# Side-chain edits at the interface of a nanobody and a cyanobacterial STAS domain protein

Target, a STAS domain-containing protein from Cyanophyceae: MTPSYIFEPTSGILSTNDAPDLLYWVSSSLDSGANFLLVDLAQITRIDSSGLGTLMIACNRVRRAGGTLALCSLNSQTQMQIERAGLLEKFDIYTDRREFESFISGDDDLNRYAF

Starting nanobody: QVQLQESGGGLVQAGGSLRLSCAASGTVASFVISGWYRQAPGKEREFVAAITRLGITRYADSVKGRFTISRDNAKNTVYLQMNSLKPEDTAVYYCAVHALLPGTGRFPNYWGQGTQVTVSS

Modelled complex:
Amino acid sequence: MTPSYIFEPTSGILSTNDAPDLLYWVSSSLDSGANFLLVDLAQITRIDSSGLGTLMIACNRVRRAGGTLALCSLNSQTQMQIERAGLLEKFDIYTDRREFESFISGDDDLNRYAF
Amino acid sequence: QVQLQESGGGLVQAGGSLRLSCAASGTVASFVISGWYRQAPGKEREFVAAITRLGITRYADSVKGRFTISRDNAKNTVYLQMNSLKPEDTAVYYCAVHALLPGTGRFPNYWGQGTQVTVSS
């Protein structure tokens, strides 16, 4: 696994300001053949409406290429914002990046890690 | 409070099939990852299969090609179809989920009580 499959925004509030970096990361990851991508929200305290739109654009681009965009490290605010927008159903969700890495590697660490 | 209940276990001849079900009750915003684990007498619990909300699956090498995990989002239910069963598949099978609770940002894990599967030769 390579770090190219994970994007961790550092903006604090996810918004359209993140769109250039996020969408460039999506495009370059897909061009290199990655199918399972993760946005790690560990440094994000909330998402505004433009940030939700940016995530959906990214999600749709990955889906059209045959892949999946997932989220991890939701807090109570980001969960509520995604739920209120009706978008919880659009993403696979992991507790953190370690759970994602264990799952996509096919590693039997799932016994050890999550449950 | 979330509770998981497994069903579908029992005694079956080698080469046979069983379908396990795991149904959740209680207040859950979503199952984010659901899985099946098993524990044979005298052994540690081992991973069998897992599925994400959107249907991405993983299997232990020992069951690939024989077992299929699936889910029904409308019923909050996870299934394990077990075909071509062998005596070494004999174990108590546990359902486990990471559930996203409404409005919390937390993903507690829950385990079912287990259902016995016995494969006779």
């Amino acid at each position: 696994m390579t770090p190219s499959y994970i994007f961790e925004p550092t903006s604090g509030i996810l918004s359209t300001n993140d769109a250039p970096d996020l969408l460039y990361w999506v495009s370059s990851s897909l061009d290199s053949g990655a199918n399972f991508l993760l946005v790690d929200l560990a440094q994000i305290t909330r998402i505004d409406s433009s940030g939700l739109g940016t995530l959906m654009i990214a999600c749709n681009r990955v889906r059209r290429a045959g892949g999946t965009l997932a989220l991890c490290s939701l807090n109570s605010q980001t969960q509520m914002q995604i739920e209120r927008a009706g978008l919880l159903e659009k993403f696979d969700i992991y507790t953190d990046r370690r759970e994602f890495e264990s799952f996509i590697s096919g590693d039997d660490d799932l016994n050890r890690y999550a449950f | 409070q979330v509770q998981l209940q497994e069903s579908g276990g029992g005694l079956v001849q080698a080469g046979g099939s069983l379908r396990l079900s795991c149904a959740a009750s209680g207040t859950v915003a979503s199952f984010v990852i659901s899985g099946w684990y098993r524990q044979a007498p005298g052994k540690e619990r081992e991973f069998v299969a897992a599925i994400t909300r959107l249907g991405i699956t993983r299997y232990a090498d020992s069951v690939k090609g024989r077992f299929t995990i699936s889910r029904d989002n409308a019923k909050n239910t996870v299934y394990l179809q077990m075909n071509s069963l062998k005596p070494e598949d004999t174990a108590v099978y546990y359902c486990a989920v990471h559930a996203l609770l409404p409005g919390t940002g937390r993903f507690p894990n829950y385990w079912g009580q287990g259902t016995q599967v016995t494969v006779s030769s």

The starting binder lays CDR2 against the target's F91, D92 and F103, and CDR3 against Q79, L88, I93 and T95. Binder framework and loop residues surround target F115. Numbering is sequential along each chain, with no antibody scheme, and all edits are to the binder. Every structure and every effect on binding is a computational prediction, not a measurement. Each step is compared with the working design, the best one so far.

## 1. G103N

G103 in CDR3 only grazes target S76, Q79 and E83. G103N is predicted to make the binder less sticky toward the target and is dropped. The variant has no reliable pose. The loop may need glycine's flexibility or small size here.

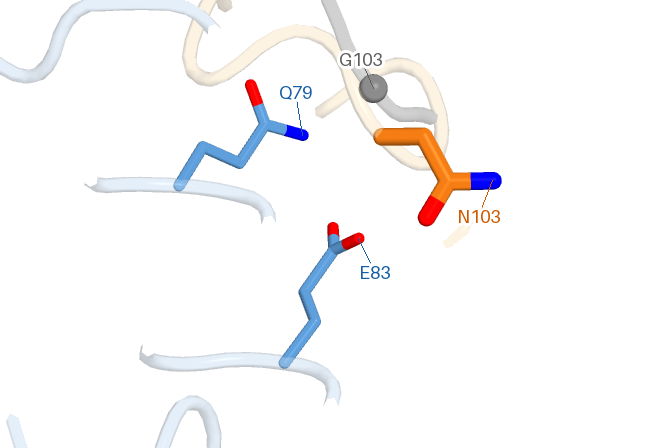
G103N overlaid on the earlier pose near target Q79 and E83, with the old side chain gray, the new one orange and target residues blue. The close-ups each come from a single predicted structure, whose polar contacts are dashed; the text goes by what most predictions agree on, which may be fewer bonds.

## 2. A96W+P102T+G105F

In CDR3, A96 rests against target F115, P102 skims Q79 and E83, and the G105 backbone hydrogen-bonds to Q79. Predicted affinity decreases, and the edits are discarded. No dependable pose emerges. Large rings replacing small residues could crowd the interface.

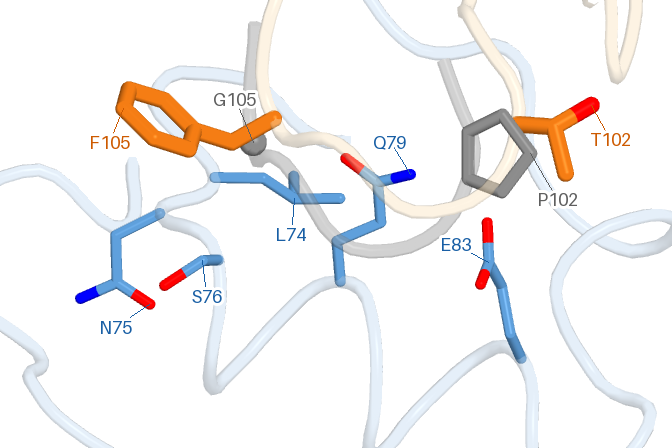
G105F and P102T near target N75, S76, Q79 and E83.

## 3. T52I+A96L

T52 in CDR2 hydrogen-bonds to target D92 and touches F103, while A96 meets F115. The variant shows essentially unchanged predicted binding and is not adopted. I52 keeps only F103, and L96 turns to target Y113. New nonpolar contacts may offset the lost hydrogen bond.

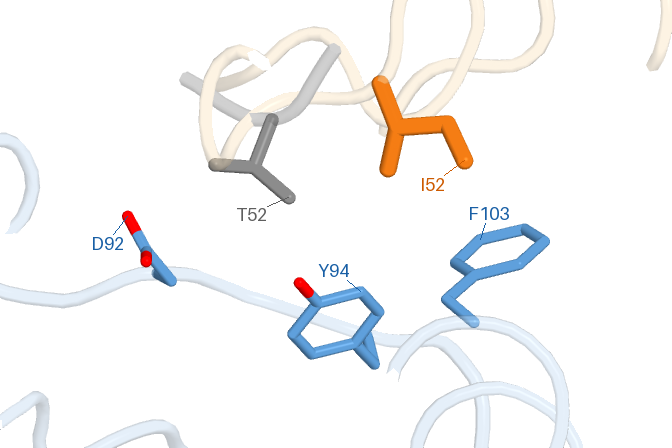
T52I near target D92, Y94 and F103.

## 4. L54F+T57I+L100Y

In CDR2, L54 lies against target F91 and D92, with a backbone hydrogen bond to D92, and T57 brushes F103. L100 in CDR3 contacts target Q79 and L88. Affinity is estimated to be lower than the working design's, so nothing is kept. The pose is uncertain, and either new ring might fit poorly in a leucine's place.

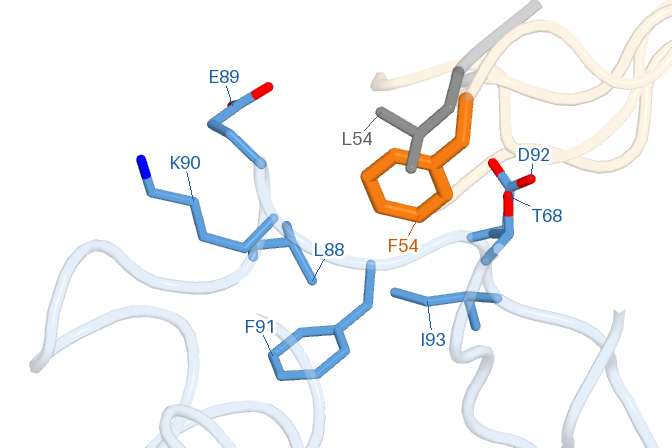
L54F overlaid on the earlier pose near target E89, F91 and D92.

## 5. L100Y+P102T

L100 sits against target Q79 and L88, and P102 is at the edge of Q79 and E83. Following these edits, the binder is expected to bind less tightly, and both are rejected. It cannot be placed reliably. Tyrosine's bulk or the loss of proline's rigidity could disturb CDR3.

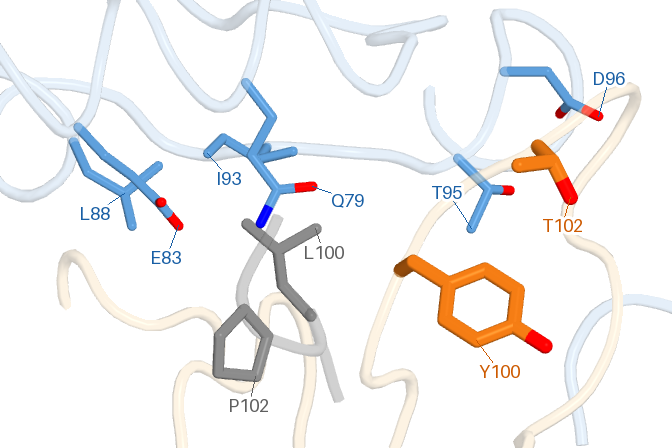
L100Y and P102T overlaid on the earlier pose near target Q79, E83 and L88.

## 6. L100Y+L101F

L100 again starts against target Q79 and L88, while the L101 backbone hydrogen-bonds to Q79. The pair is predicted to render the binder less sticky and is set aside. The pose is again unresolved. L100Y is common to steps 4 to 6, which makes it a suspect, although it is not tested alone.

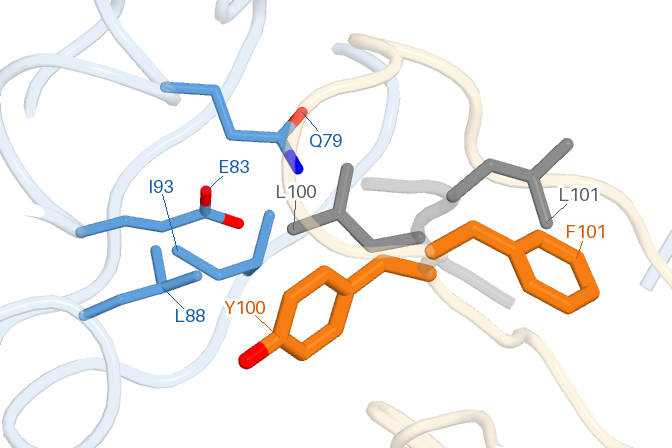
L100Y and L101F near target Q79, E83, L88 and I93.

## 7. S30L

S30 in CDR1 makes only glancing contact with target L88. Predicted affinity increases, and S30L enters the working design. L30 now nestles against L88, and this leucine pairing probably buries nonpolar surface that serine cannot cover. Elsewhere, binder A50 gains contact with target F103, and several backbone hydrogen bonds rearrange.

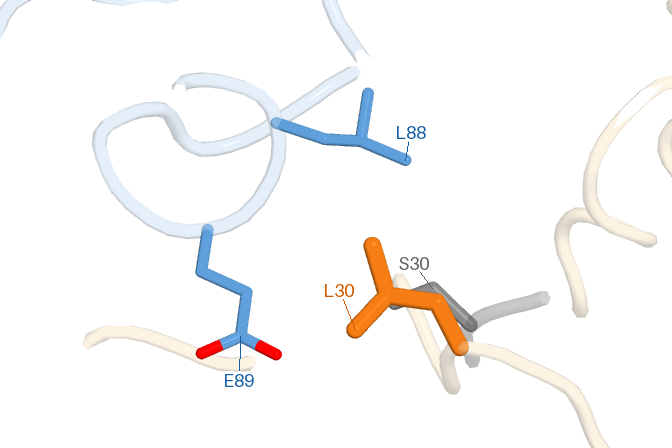
S30L near target L88 and E89.

## 8. R58G+L100N+G105D

R58 in CDR2 hydrogen-bonds to the target F103 backbone and forms a salt bridge with D108. L100 touches target Q79, L88 and I93, and the G105 backbone bonds to Q79. The variant shows sharply reduced predicted binding and is discarded. No credible pose remains. Removing a salt bridge and a hydrophobic side chain while adding charge offers several possible causes.

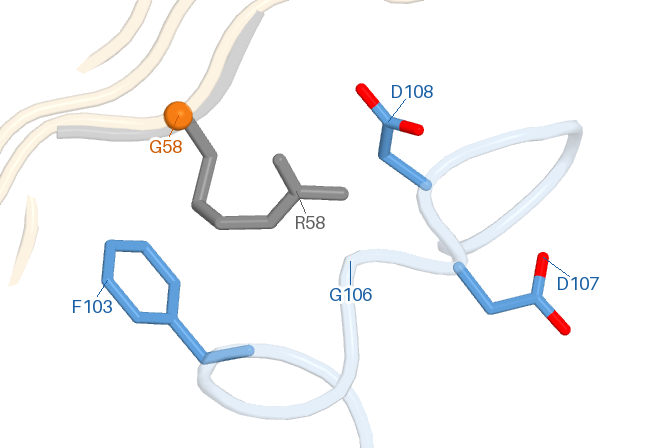
R58G overlaid on the earlier pose near target F103, G106 and D108.

## 9. V32T+R53L

V32 in CDR1 contacts target I93, and R53 in CDR2 lies along E89, hydrogen-bonding to its backbone. Affinity is estimated to exceed the working design's, and both edits are carried forward. T32 still meets I93, while L53 rests on E89 and makes a backbone hydrogen bond to D92. Leucine may seat the loop better, but the two contributions cannot be separated.

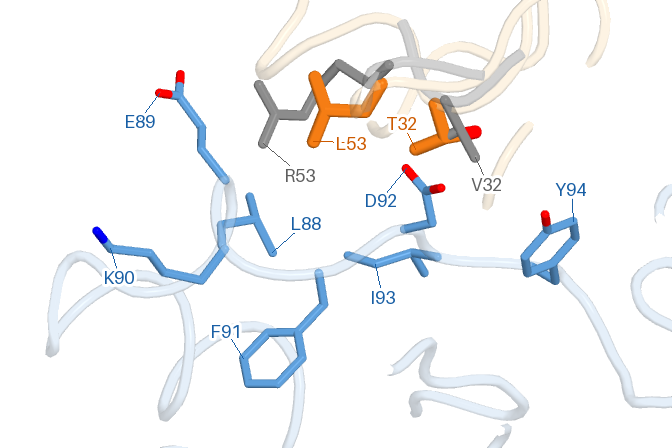
R53L and V32T near target E89, D92 and I93.

## 10. L54Q

L54 touches target F91 and D92 and bonds to D92 through its backbone. Following L54Q, the binder is expected to bind about as tightly as before, so the working design stands. Q54 preserves these contacts and adds a hydrogen bond to the target E89 backbone. That bond may merely repay the cost of desolvating an amide.

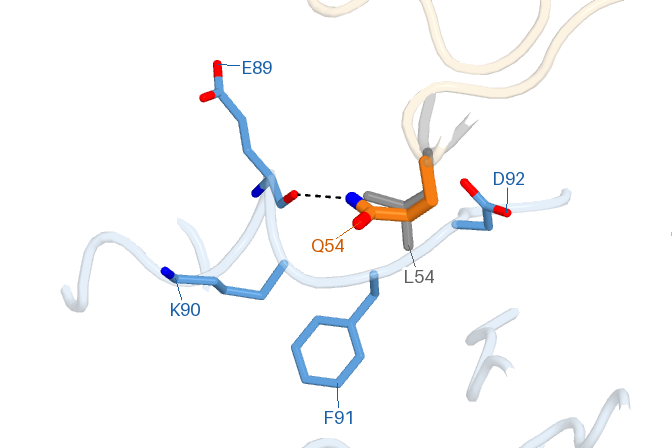
L54Q near target E89, F91 and D92.

## 11. I51M+G103W+T104H

I51 in CDR2 grazes target F103. In CDR3, G103 skims target S76, Q79 and E83, and the T104 backbone bonds to Q79. The edits are predicted to make the binder far less sticky and are dropped. No pose is trustworthy. As in step 1, replacing the glycine may disrupt the loop, though the other edits could contribute.

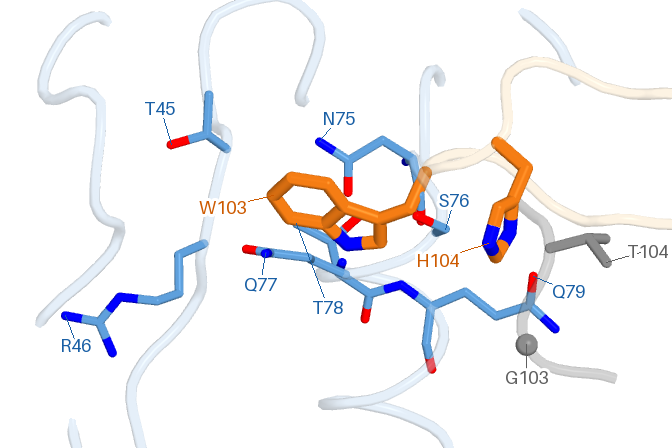
G103W and T104H overlaid on the earlier pose near target N75, S76 and Q79.

## 12. L53F+L54G

L53 contacts target E89, L54 contacts F91 and D92, and both backbones bond to D92. Predicted affinity decreases, and the leucines stay. F53 keeps E89 but loses its hydrogen bond, while G54 keeps only its hydrogen bond. Without a side chain against F91 and D92, CDR2 probably sits more loosely.

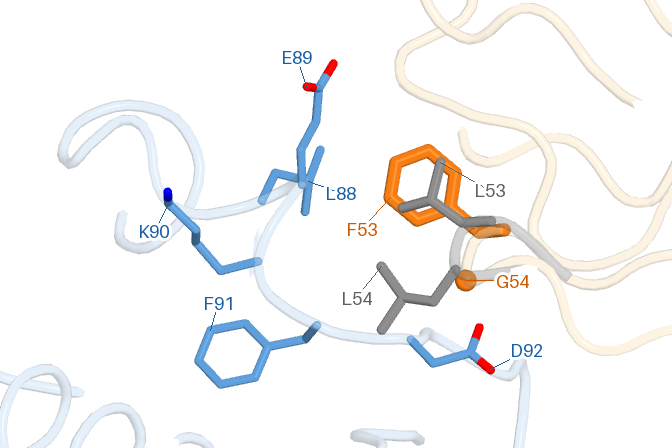
L53F and L54G near target E89, F91 and D92.

## 13. T52V+N109D

T52 hydrogen-bonds to target D92 and touches F103. N109 in CDR3 bonds to the target A114 backbone and lies against F115. The variant shows much weaker predicted binding and is rejected. The pose shifts: V52 cannot bond to D92, D109 has no stable partner, and binder I33 and Y37 lose F115. Since step 3 tolerates losing the same hydroxyl, the new charge is the likelier cause, though this is unproven.

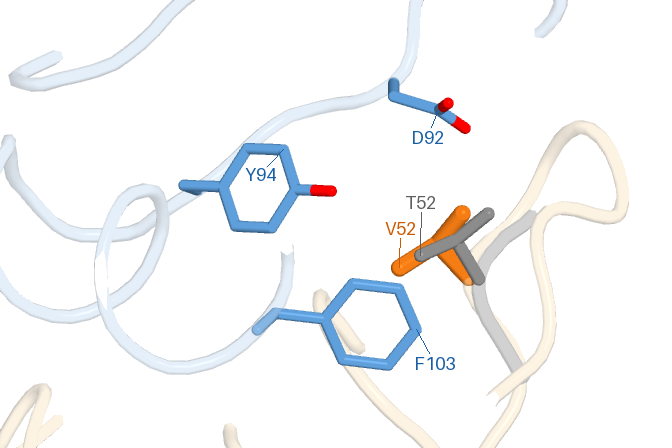
T52V near target D92, Y94 and F103.

## 14. T104K+R106Y

In CDR3, the T104 backbone bonds to target Q79, which R106 only brushes. Affinity is estimated to be close to the working design's, and neither edit is kept. K104 makes no lasting contact, while Y106 hydrogen-bonds to target T95 and E99. Gains and losses appear to cancel.

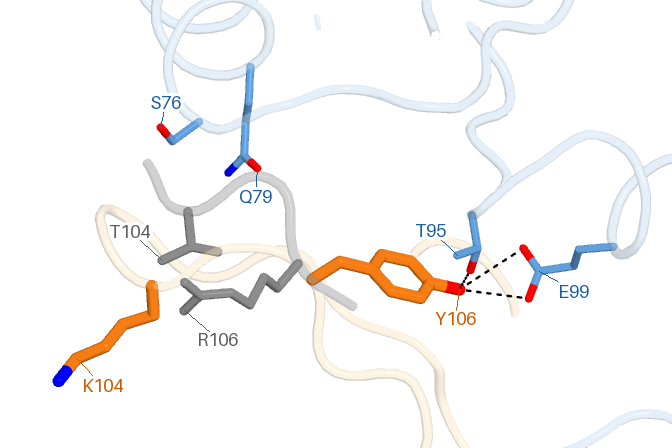
R106Y and T104K near target Q79, T95 and E99.

## 15. I33W+I51T+F107L

I33 in CDR1 contacts target Y94, E99, F103 and F115, and I51 skims F103. F107 in CDR3 covers target I93 and T95. Following these edits, the binder is expected to bind about as tightly, and the working design is retained. W33 bonds to target E99 and meets F103 and Y113, T51 stays peripheral, and L107 touches Y94 and T95. This surface seems to accept alternative hydrophobic arrangements.

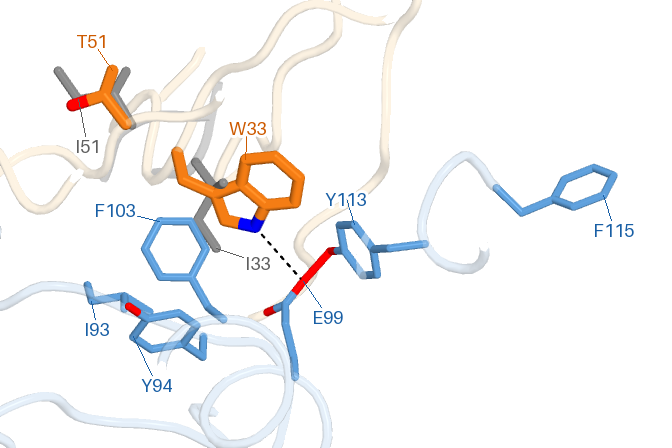
I33W and I51T near target E99, F103, Y113 and F115.

## 16. L54I+F107W

L54 sits against target F91 and D92, and F107 against I93 and T95. The pair is predicted to render the binder much less sticky and is discarded. I54 trades F91 for target T68, and W107 moves to E99 and L110. The binder shifts, pulling its I33, Y37 and A96 off target F115. Tryptophan's bulk or isoleucine's branching may force the move.

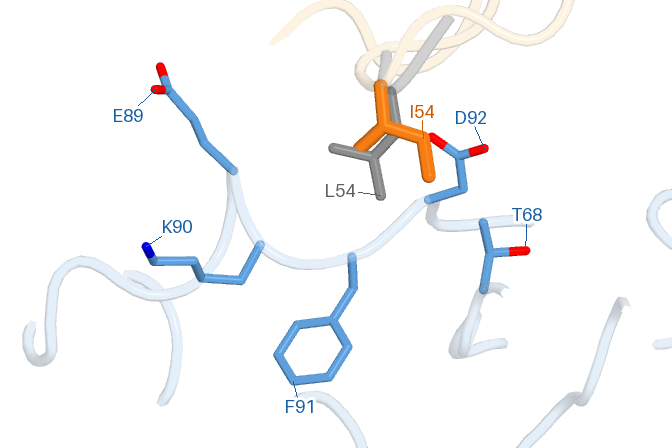
L54I near target T68, F91 and D92.

## 17. L54Q+H98R+G105S

L54 contacts target F91 and D92. H98 in CDR3 bonds to target E99 and the A114 backbone and touches F115, while the G105 backbone bonds to Q79. Predicted affinity increases, and all three edits join the working design. R98 forms a salt bridge with E99, S105 meets target N75, and Q54 adds T68 and a bond to the E89 backbone. L54Q alone is neutral in step 10, so the gain probably involves the CDR3 edits, plausibly the new charge pair.

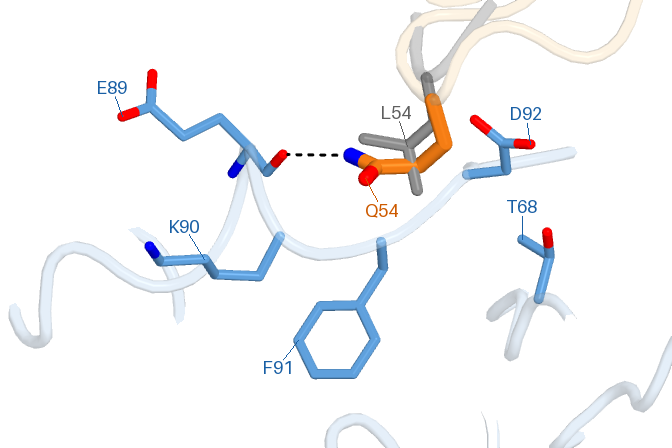
L54Q near target T68, E89, F91 and D92.

## 18. I56V+R106E

I56 in CDR2 contacts target F36, T68, F103 and I104, while R106 has no consistent partner. The variant shows improved predicted binding and becomes the working design. V56 keeps these contacts except I104, and E106 remains unengaged. The contacts do not explain the gain.

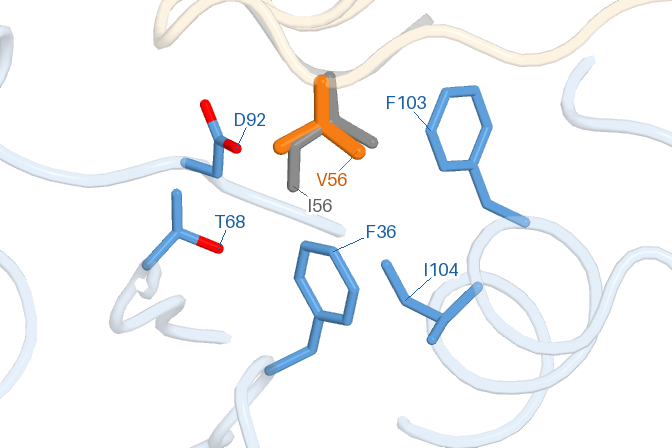
I56V near target F36, T68, F103 and I104.

## 19. S34M+P108Y

Neither S34 in CDR1 nor P108 in CDR3 steadily touches the target. Affinity is estimated to be higher than the working design's, and both edits are kept. The new residues also lack stable target contacts, but binder R98 settles against target E99 and F107 regains Y94. The effect may be indirect, through loop shape.

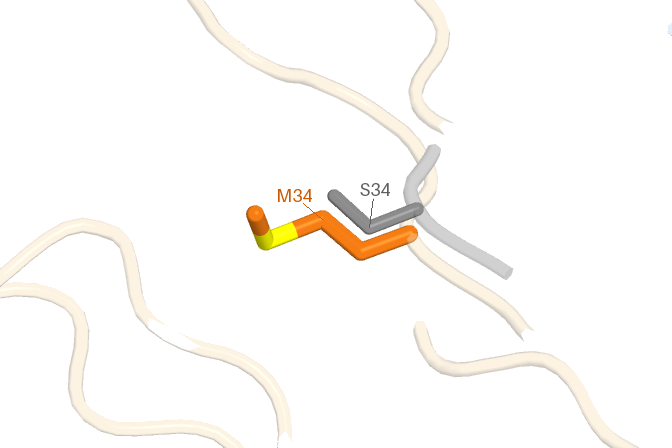
S34M, with no target residue close enough to draw.

## The best design and what the target favors

The best design carries S30L+V32T+S34M+R53L+L54Q+I56V+H98R+G105S+R106E+P108Y. It is predicted to bind far better than the starting nanobody, with a confidently modelled interface.

Final sequence: QVQLQESGGGLVQAGGSLRLSCAASGTVALFTIMGWYRQAPGKEREFVAAITLQGVTRYADSVKGRFTISRDNAKNTVYLQMNSLKPEDTAVYYCAVRALLPGTSEFYNYWGQGTQVTVSS

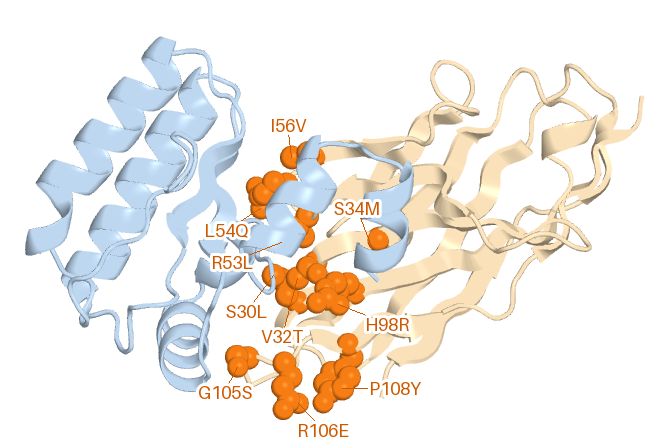
The final complex, with the target pale blue, the binder pale orange and side chains that differ from the start as orange spheres.

The predictions favor hydrophobic cover for the target's exposed nonpolar residues. Binder L30 and L100 meet target L88, and S30L is the only improvement traced to a single edit. Binder I33, A50 and V56 gather around target F103, and F107 spans I93 to T95. Binder I33, Y37, A96 and N109 enclose target F115, and both strongly unfavorable pose shifts strip contacts from it.

Polar contacts appear to align these patches. Binder T52 and the backbones at 53 and 54 hydrogen-bond to target D92, with leucine or glutamine suiting position 54. Arginine at 98 pairs with target E99, R58 bonds to the target F103 backbone, and the CDR3 backbone holds target Q79.

The predictions argue against replacing binder G103 and, less certainly because these edits come in combinations, against tyrosine or asparagine at 100, glycine at 54 or 58, tryptophan at 107 and aspartate at 109. They favor a CDR3 tip that stays small, with glycine at 103 and glycine or serine at 105.